# Substitutions at the interface of a minibinder and YdeE

A helical tryptophan, with a tyrosine about one turn away, marked the site on the target, the putative transcriptional regulator YdeE from Phenylobacterium. The site also included a second tryptophan, several arginines and the target's N-terminal segment.

Target sequence: MERLQPAAMEAPRFEERPWTFAGLRRRHARKEGVWRALDEHGCAASDRFGKVAGRKDGAGYGLYYDLFAQRDGFEMIAAVATDEAAGRPAAFEQLRVPTRRYAVFAHRGPVSRLRSTIWTAWYGWLPNLGLRSAGDSLTPDFIEVYGDDAGNTGRPAIEIWFPVRA

Starting minibinder, 64 residues: MKYTKEELLEIAEKNGEPMYLFVEFVLEEQFEDSELISIEELAEGMALYSKETAEELLEIFKKV

All structures were computed, and the effect of each substitution was inferred from the predicted interface rather than measured.

In the starting design, binder helix 2 lay against target W119 and Y123, while helix 3 met target P6. Each step modified the best design so far and was compared with it. Substitutions were carried forward only where stated.

## Helix 2 and the loop preceding it

Step 1, L21M/Y49I, ranked worse than the start. Binder L21 had nestled among target R30, W35, L67 and W119, and binder Y49 had rested on target P6. Neither new residue could be placed reliably. A longer, more flexible methionine may have fitted the leucine's niche poorly, but losing the aromatic ring at position 49 could also have mattered.

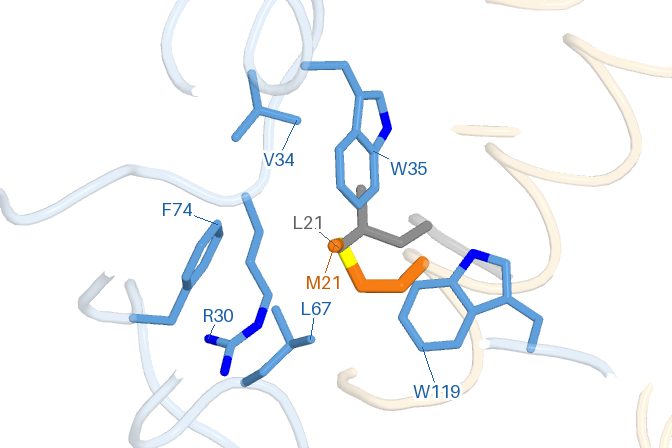
L21M near target W35, L67 and W119, with the old side chain in gray, the new one in orange and target residues in blue. Only one of the repeated predictions is pictured each time, with dashes for its possible hydrogen bonds; a bond that most other predictions lack is treated as absent in the text.

In step 2, L21N/F22G had a negative predicted effect. Asparagine put a polar amide in place of the well-packed binder L21, and glycine removed the ring that had touched target Y123. The resulting pose was uncertain. Lost hydrophobic contact was a plausible cause, as was glycine's tendency to loosen a helix.

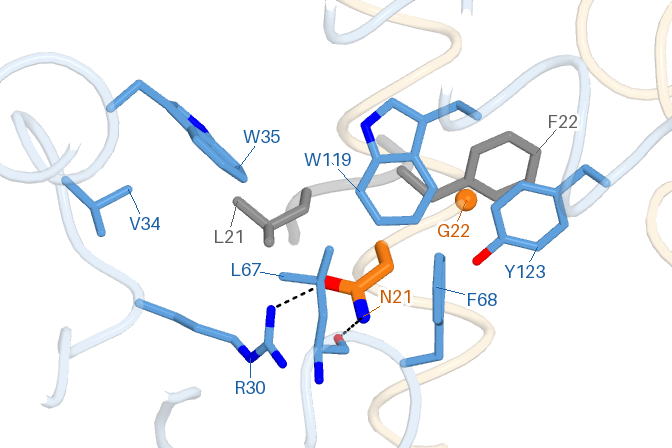
L21N/F22G with target W35, L67, W119 and Y123.

E17Y/F25R, in step 3, ranked far worse. Binder E17 had only grazed target Q70, whereas binder F25 had lain against target S116 and W119. The variant had no dependable placement. Arginine would have replaced an aromatic contact with a positive charge near target R115, although the bulky tyrosine may have shared the cost.

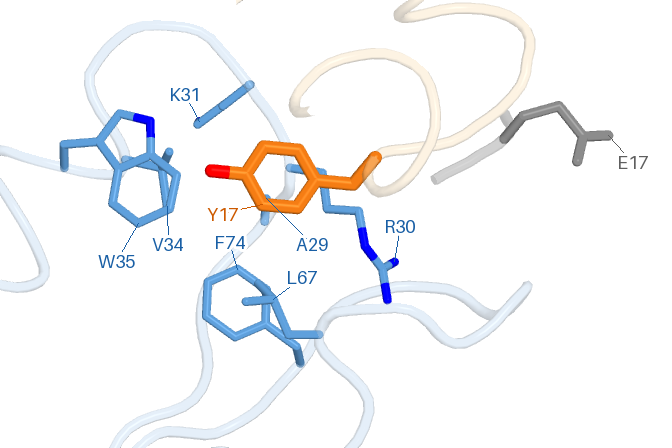
E17Y, superimposed on the earlier design's pose, near target R30, W35, L67 and F74.

Step 4 introduced E17Q/S34D, and the predicted effect was positive, so both were retained. Unlike the glutamate, binder Q17 settled against target R30, R71 and G73 and hydrogen-bonded to the backbone of target D66, L67, A69 and G73. Its own backbone bonded to target Q70. A glutamine amide can donate hydrogen bonds as well as accept them, which probably suited this loop better than a carboxylate. Binder position 34 made no stable contact before or after, so Q17 was the likelier contributor, though it was not tested alone.

Elsewhere, binder E13 gained a salt bridge to target R30, binder L21 exchanged target R30 for F74, and binder E24 lost its hydrogen bond to target W35.

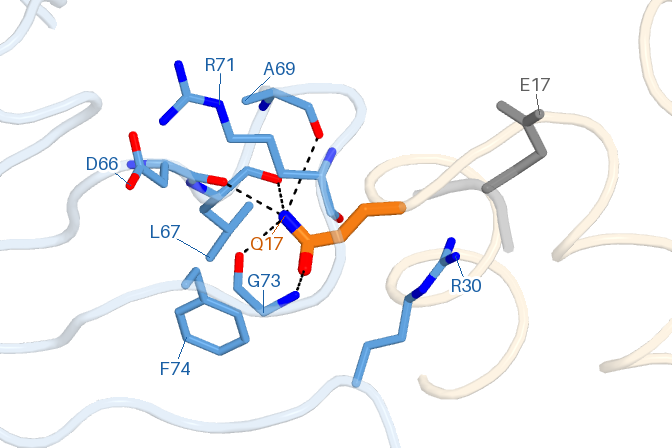
E17Q with target R30, D66, L67, A69, R71 and G73.

## The loops following helices 2 and 3

With F31H/E52M, step 5 ranked far better and became the best design so far. Neither original residue had held a steady contact at that stage. Afterwards, binder H31 merely brushed target R3 and binder M52 had no consistent partner, so local contacts did not explain the large gain. Other parts of the interface shifted: binder E24 regained its hydrogen bond to target W35, binder E28 formed a salt bridge with target R115, and binder Q30 bonded to the backbone of target L4. Some packing was lost, including that of binder L21 against target W35.

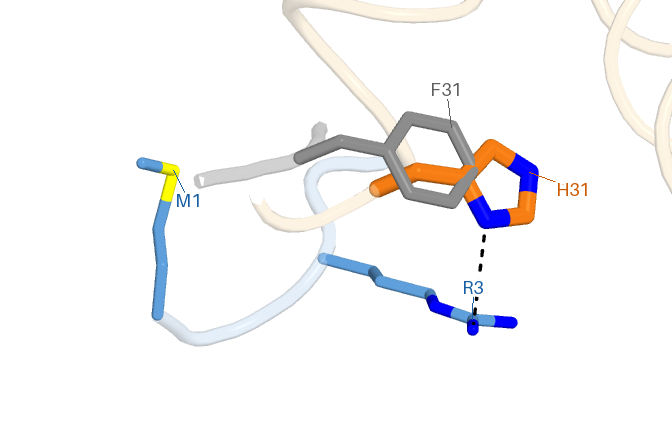
F31H beside target M1 and R3.

## The tryptophans and the adjoining target loop

The predicted effect of Q17R/L21A in step 6 was strongly negative. Binder Q17 had bonded to the backbone of target D66, L67 and G73, and binder L21 had sat among target R30, L67, F74 and W119. The new side chains could not be located with confidence. Arginine was probably too long to reproduce the amide's bonds, and alanine too small to fill the hydrophobic niche.

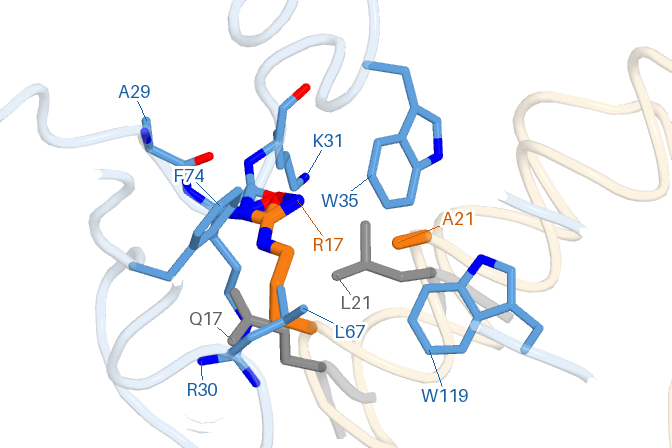
Q17R/L21A with target R30, W35, L67, F74 and W119.

Step 7, Y20G/E28L, ranked far worse. It removed both the binder ring that had leaned on target R30 and the carboxylate paired with target R115, and no reliable pose emerged. Leucine cannot form a salt bridge, and glycine offers little packing or helix support, so either could have accounted for the decline.

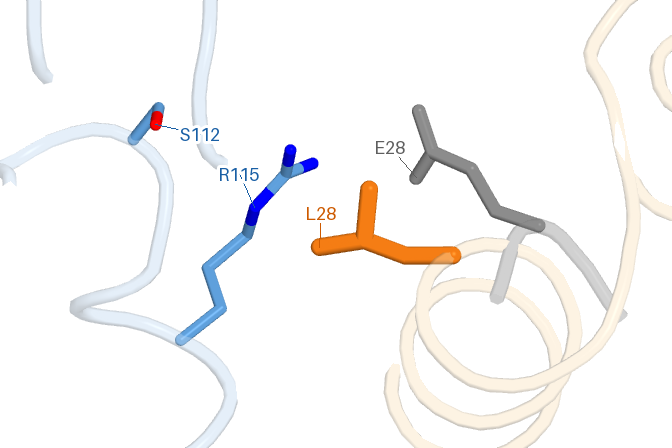
E28L near target S112 and R115.

For Q17F/L48F in step 8, the predicted effect was large and negative. Phenylalanine lacked the polar groups through which binder Q17 had engaged the target loop's backbone. At binder position 48, it added bulk where leucine had met target P6. With the variant's placement uncertain, lost hydrogen bonds and crowding both remained possible explanations.

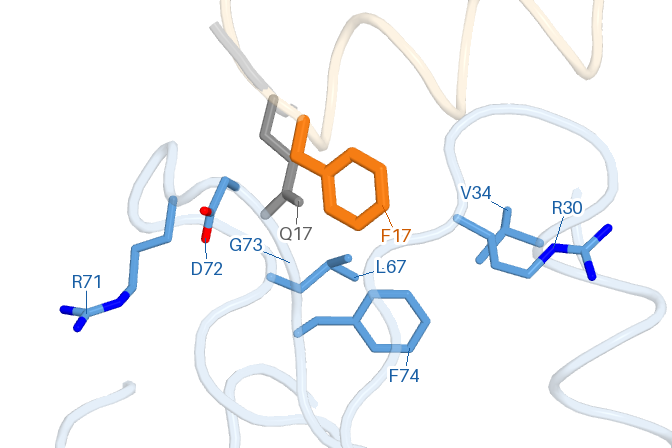
Q17F with target R30, L67, G73 and F74.

In step 9, F25R/E32H ranked far worse. Binder F25 had contacted target R115, S116 and W119, and binder E32 had touched target M1 and bonded to its backbone. Neither replacement had a well-defined position. F25R had now accompanied a large decline with different partners, suggesting that a cation was poorly suited to this patch, without isolating its effect.

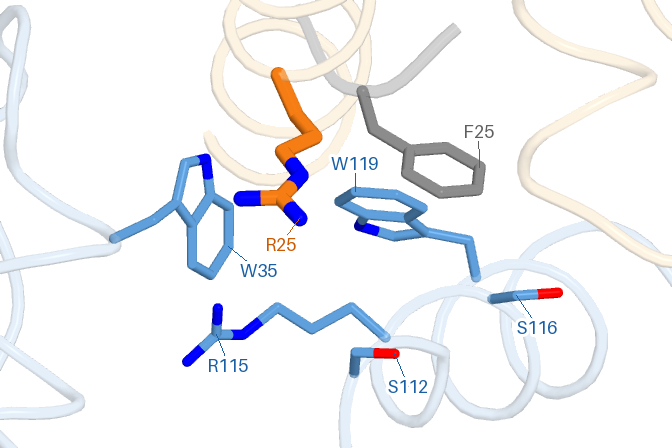
F25R among target W35, R115, S116 and W119.

Step 10 combined E24K/F25I, with a strongly negative predicted effect. Binder E24 had hydrogen-bonded to target W35, whose indole NH needs an acceptor that a lysine side chain cannot supply. Isoleucine kept binder position 25 hydrophobic but lacked the flat ring that had met target W119. The pose was again unresolved, so a need for an aromatic residue there remained an inference.

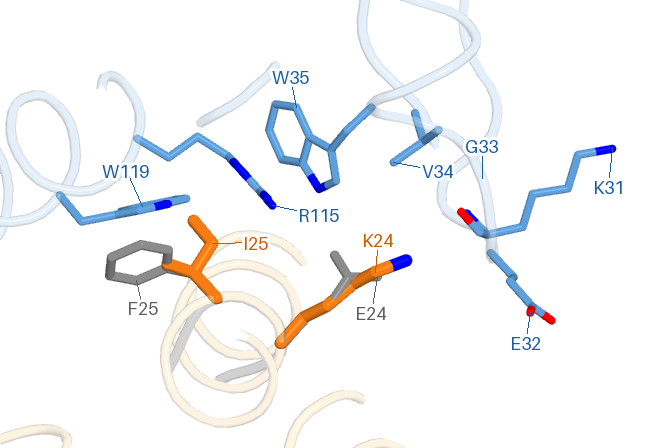
E24K/F25I, superimposed on the earlier design's pose, with target W35, R115 and W119.

Q17H/K51F ranked far worse in step 11. Binder K51 had lain against target P127 and N128 and shared a backbone hydrogen bond with target Y123. Neither new residue was placed convincingly. Histidine can form hydrogen bonds, but its rigid ring may have missed the backbone groups reached by binder Q17. Phenylalanine may also have disturbed the binder loop around position 51.

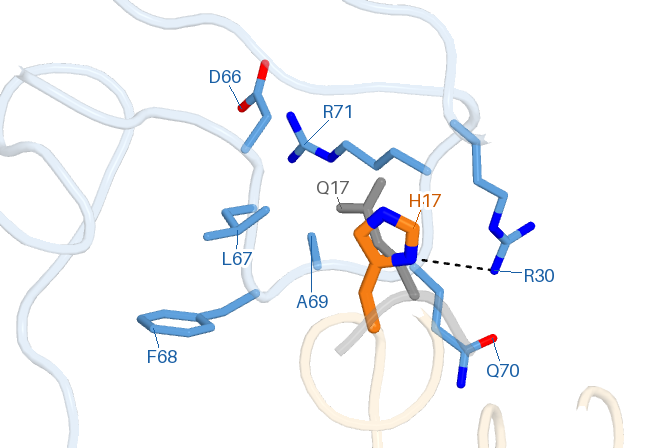
Q17H with target R30, D66, L67, A69 and Q70.

## The polar rim and the target's N-terminal segment

Step 12, E29I/E32D, had a strongly negative predicted effect. Binder E29 had formed a salt bridge with target R113, and binder E32 had reached target M1. Neither replacement maintained a contact. Isoleucine removed the charge, while aspartate kept it on a shorter arm that may have lacked the necessary reach.

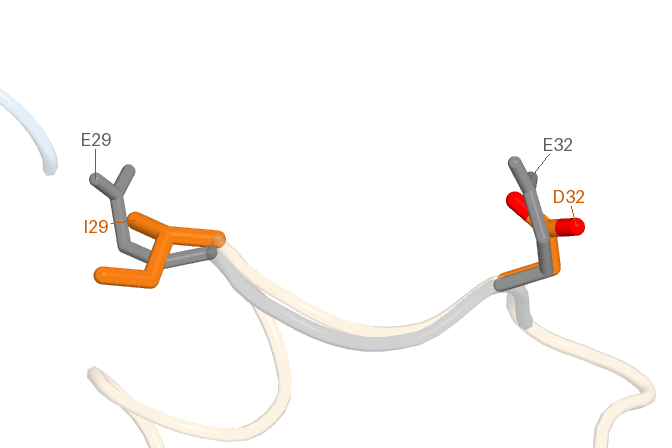
E29I/E32D, with the old binder superimposed on the new pose and no target residue near enough to draw.

N15I/H31F ranked better in step 13, and both substitutions were carried forward. Binder N15 had barely reached target Q70, whereas I15 hydrogen-bonded to it through its backbone, so any role of the side chain was probably indirect. The restored binder F31 only grazed target R3, as histidine had, which suggested that H31 was not essential to the gain in step 5. New packing appeared between binder Q17 and target L67, binder P18 and target W119, and binder E29 and target L4. Binder Q30 and E35 lost their polar links to target R3.

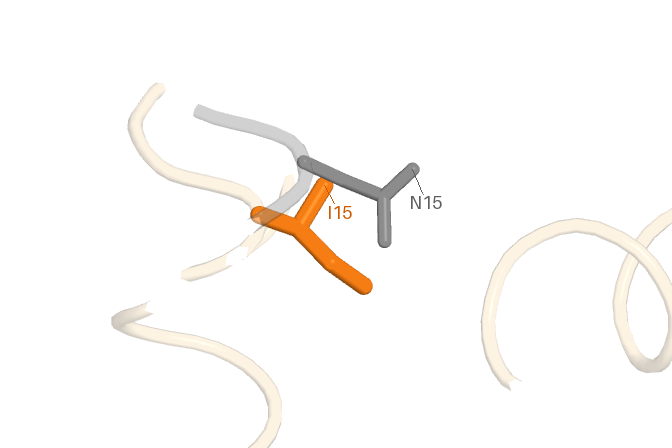
N15I, with no target residue near enough to draw.

In step 14, E41Y/Y49F ranked about the same and was not retained. Binder F49 kept the tyrosine's contact with target P6 and its backbone hydrogen bond to target G124, but no longer touched target S116. Binder position 41 went from a glancing contact with target R3 to a hydrogen bond through its own backbone. The hydroxyl of binder Y49 thus appeared dispensable, unless the two substitutions offset each other.

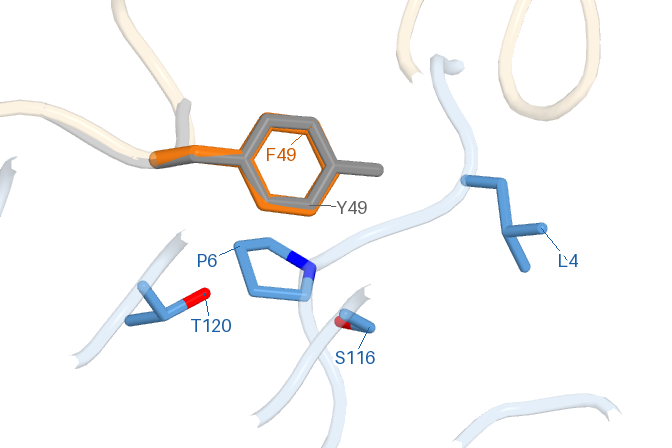
Y49F with target L4, P6, S116 and T120.

The predicted effect of step 15, E24I/E29L, was strongly negative. Binder E24 had bonded to target W35, while binder E29 had paired with target R113 and touched target L4. The variant could not be positioned reliably. Aliphatic side chains could replace neither polar interaction, a likely reason for the result.

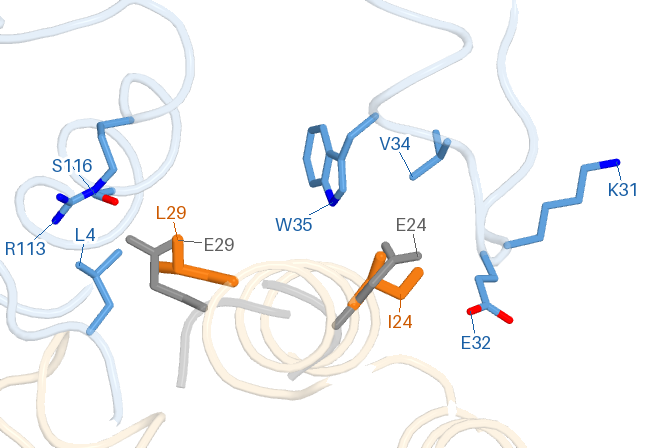
E24I/E29L with target L4, W35, R113 and S116.

Step 16, E29D/G45D, ranked far worse. Binder D29 kept the salt bridge to target R113 but lost contact with target L4. Binder D45 packed against target R3 and formed a salt bridge, where glycine had scarcely touched it. Farther away, binder I15 lost its bond to target Q70, and binder Q17 its bonds to target D66 and L67. The shorter acid or the added bulk at position 45 may have shifted the binder, at a cost that the new salt bridge did not repay.

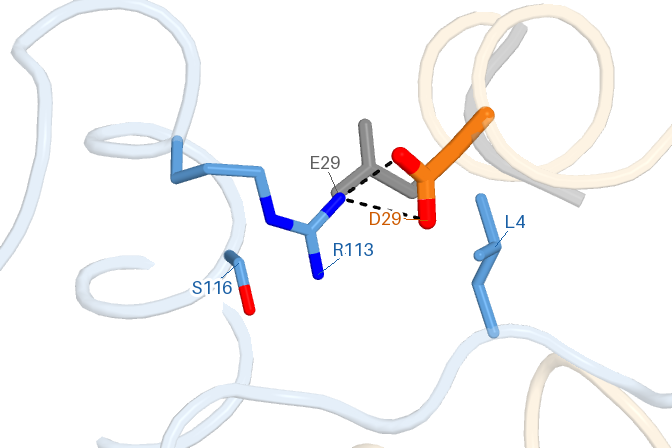
E29D near target L4, R113 and S116.

## The interface as a whole

The best design overall came from step 13. It carried N15I/E17Q/S34D/E52M, ranked far better than the start and had a confidently predicted interface, in which binder M52 now rested against target Y123.

Final sequence: MKYTKEELLEIAEKIGQPMYLFVEFVLEEQFEDDELISIEELAEGMALYSKMTAEELLEIFKKV

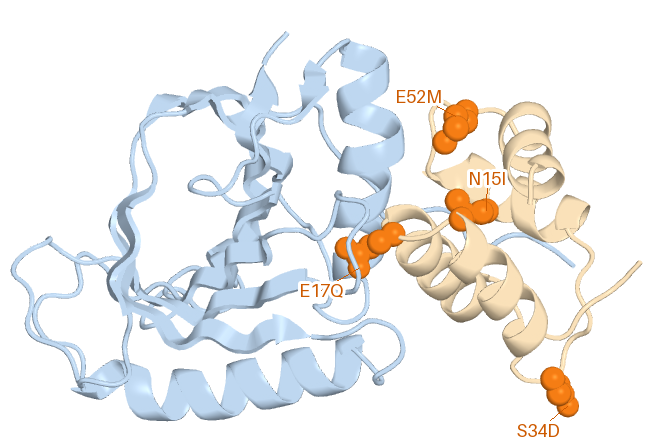
The final complex, with the target in pale blue, the binder in pale orange and side chains that differ from the start as orange spheres.

The predictions favored a hydrophobic face on binder helix 2, with leucine at position 21 against target L67, F74 and W119, and phenylalanines at 22 and 25 around target W119. Beside this face, they favored glutamine at binder position 17 to hydrogen-bond with the target loop's backbone. Glutamates at binder positions 24, 28 and 29 matched target W35, R115 and R113, respectively. Binder L48 and an aromatic residue at 49 covered target P6, and the following binder loop met target Y123.

The predictions disfavored variants with arginine or a ring at binder position 17, replacements for L21 or F25, glycine in helix 2, or glutamates on that helix removed or shortened. Because every substitution was tested with a partner, these preferences were inferences, best supported at binder positions 17, 21, 25 and 29, where several steps agreed.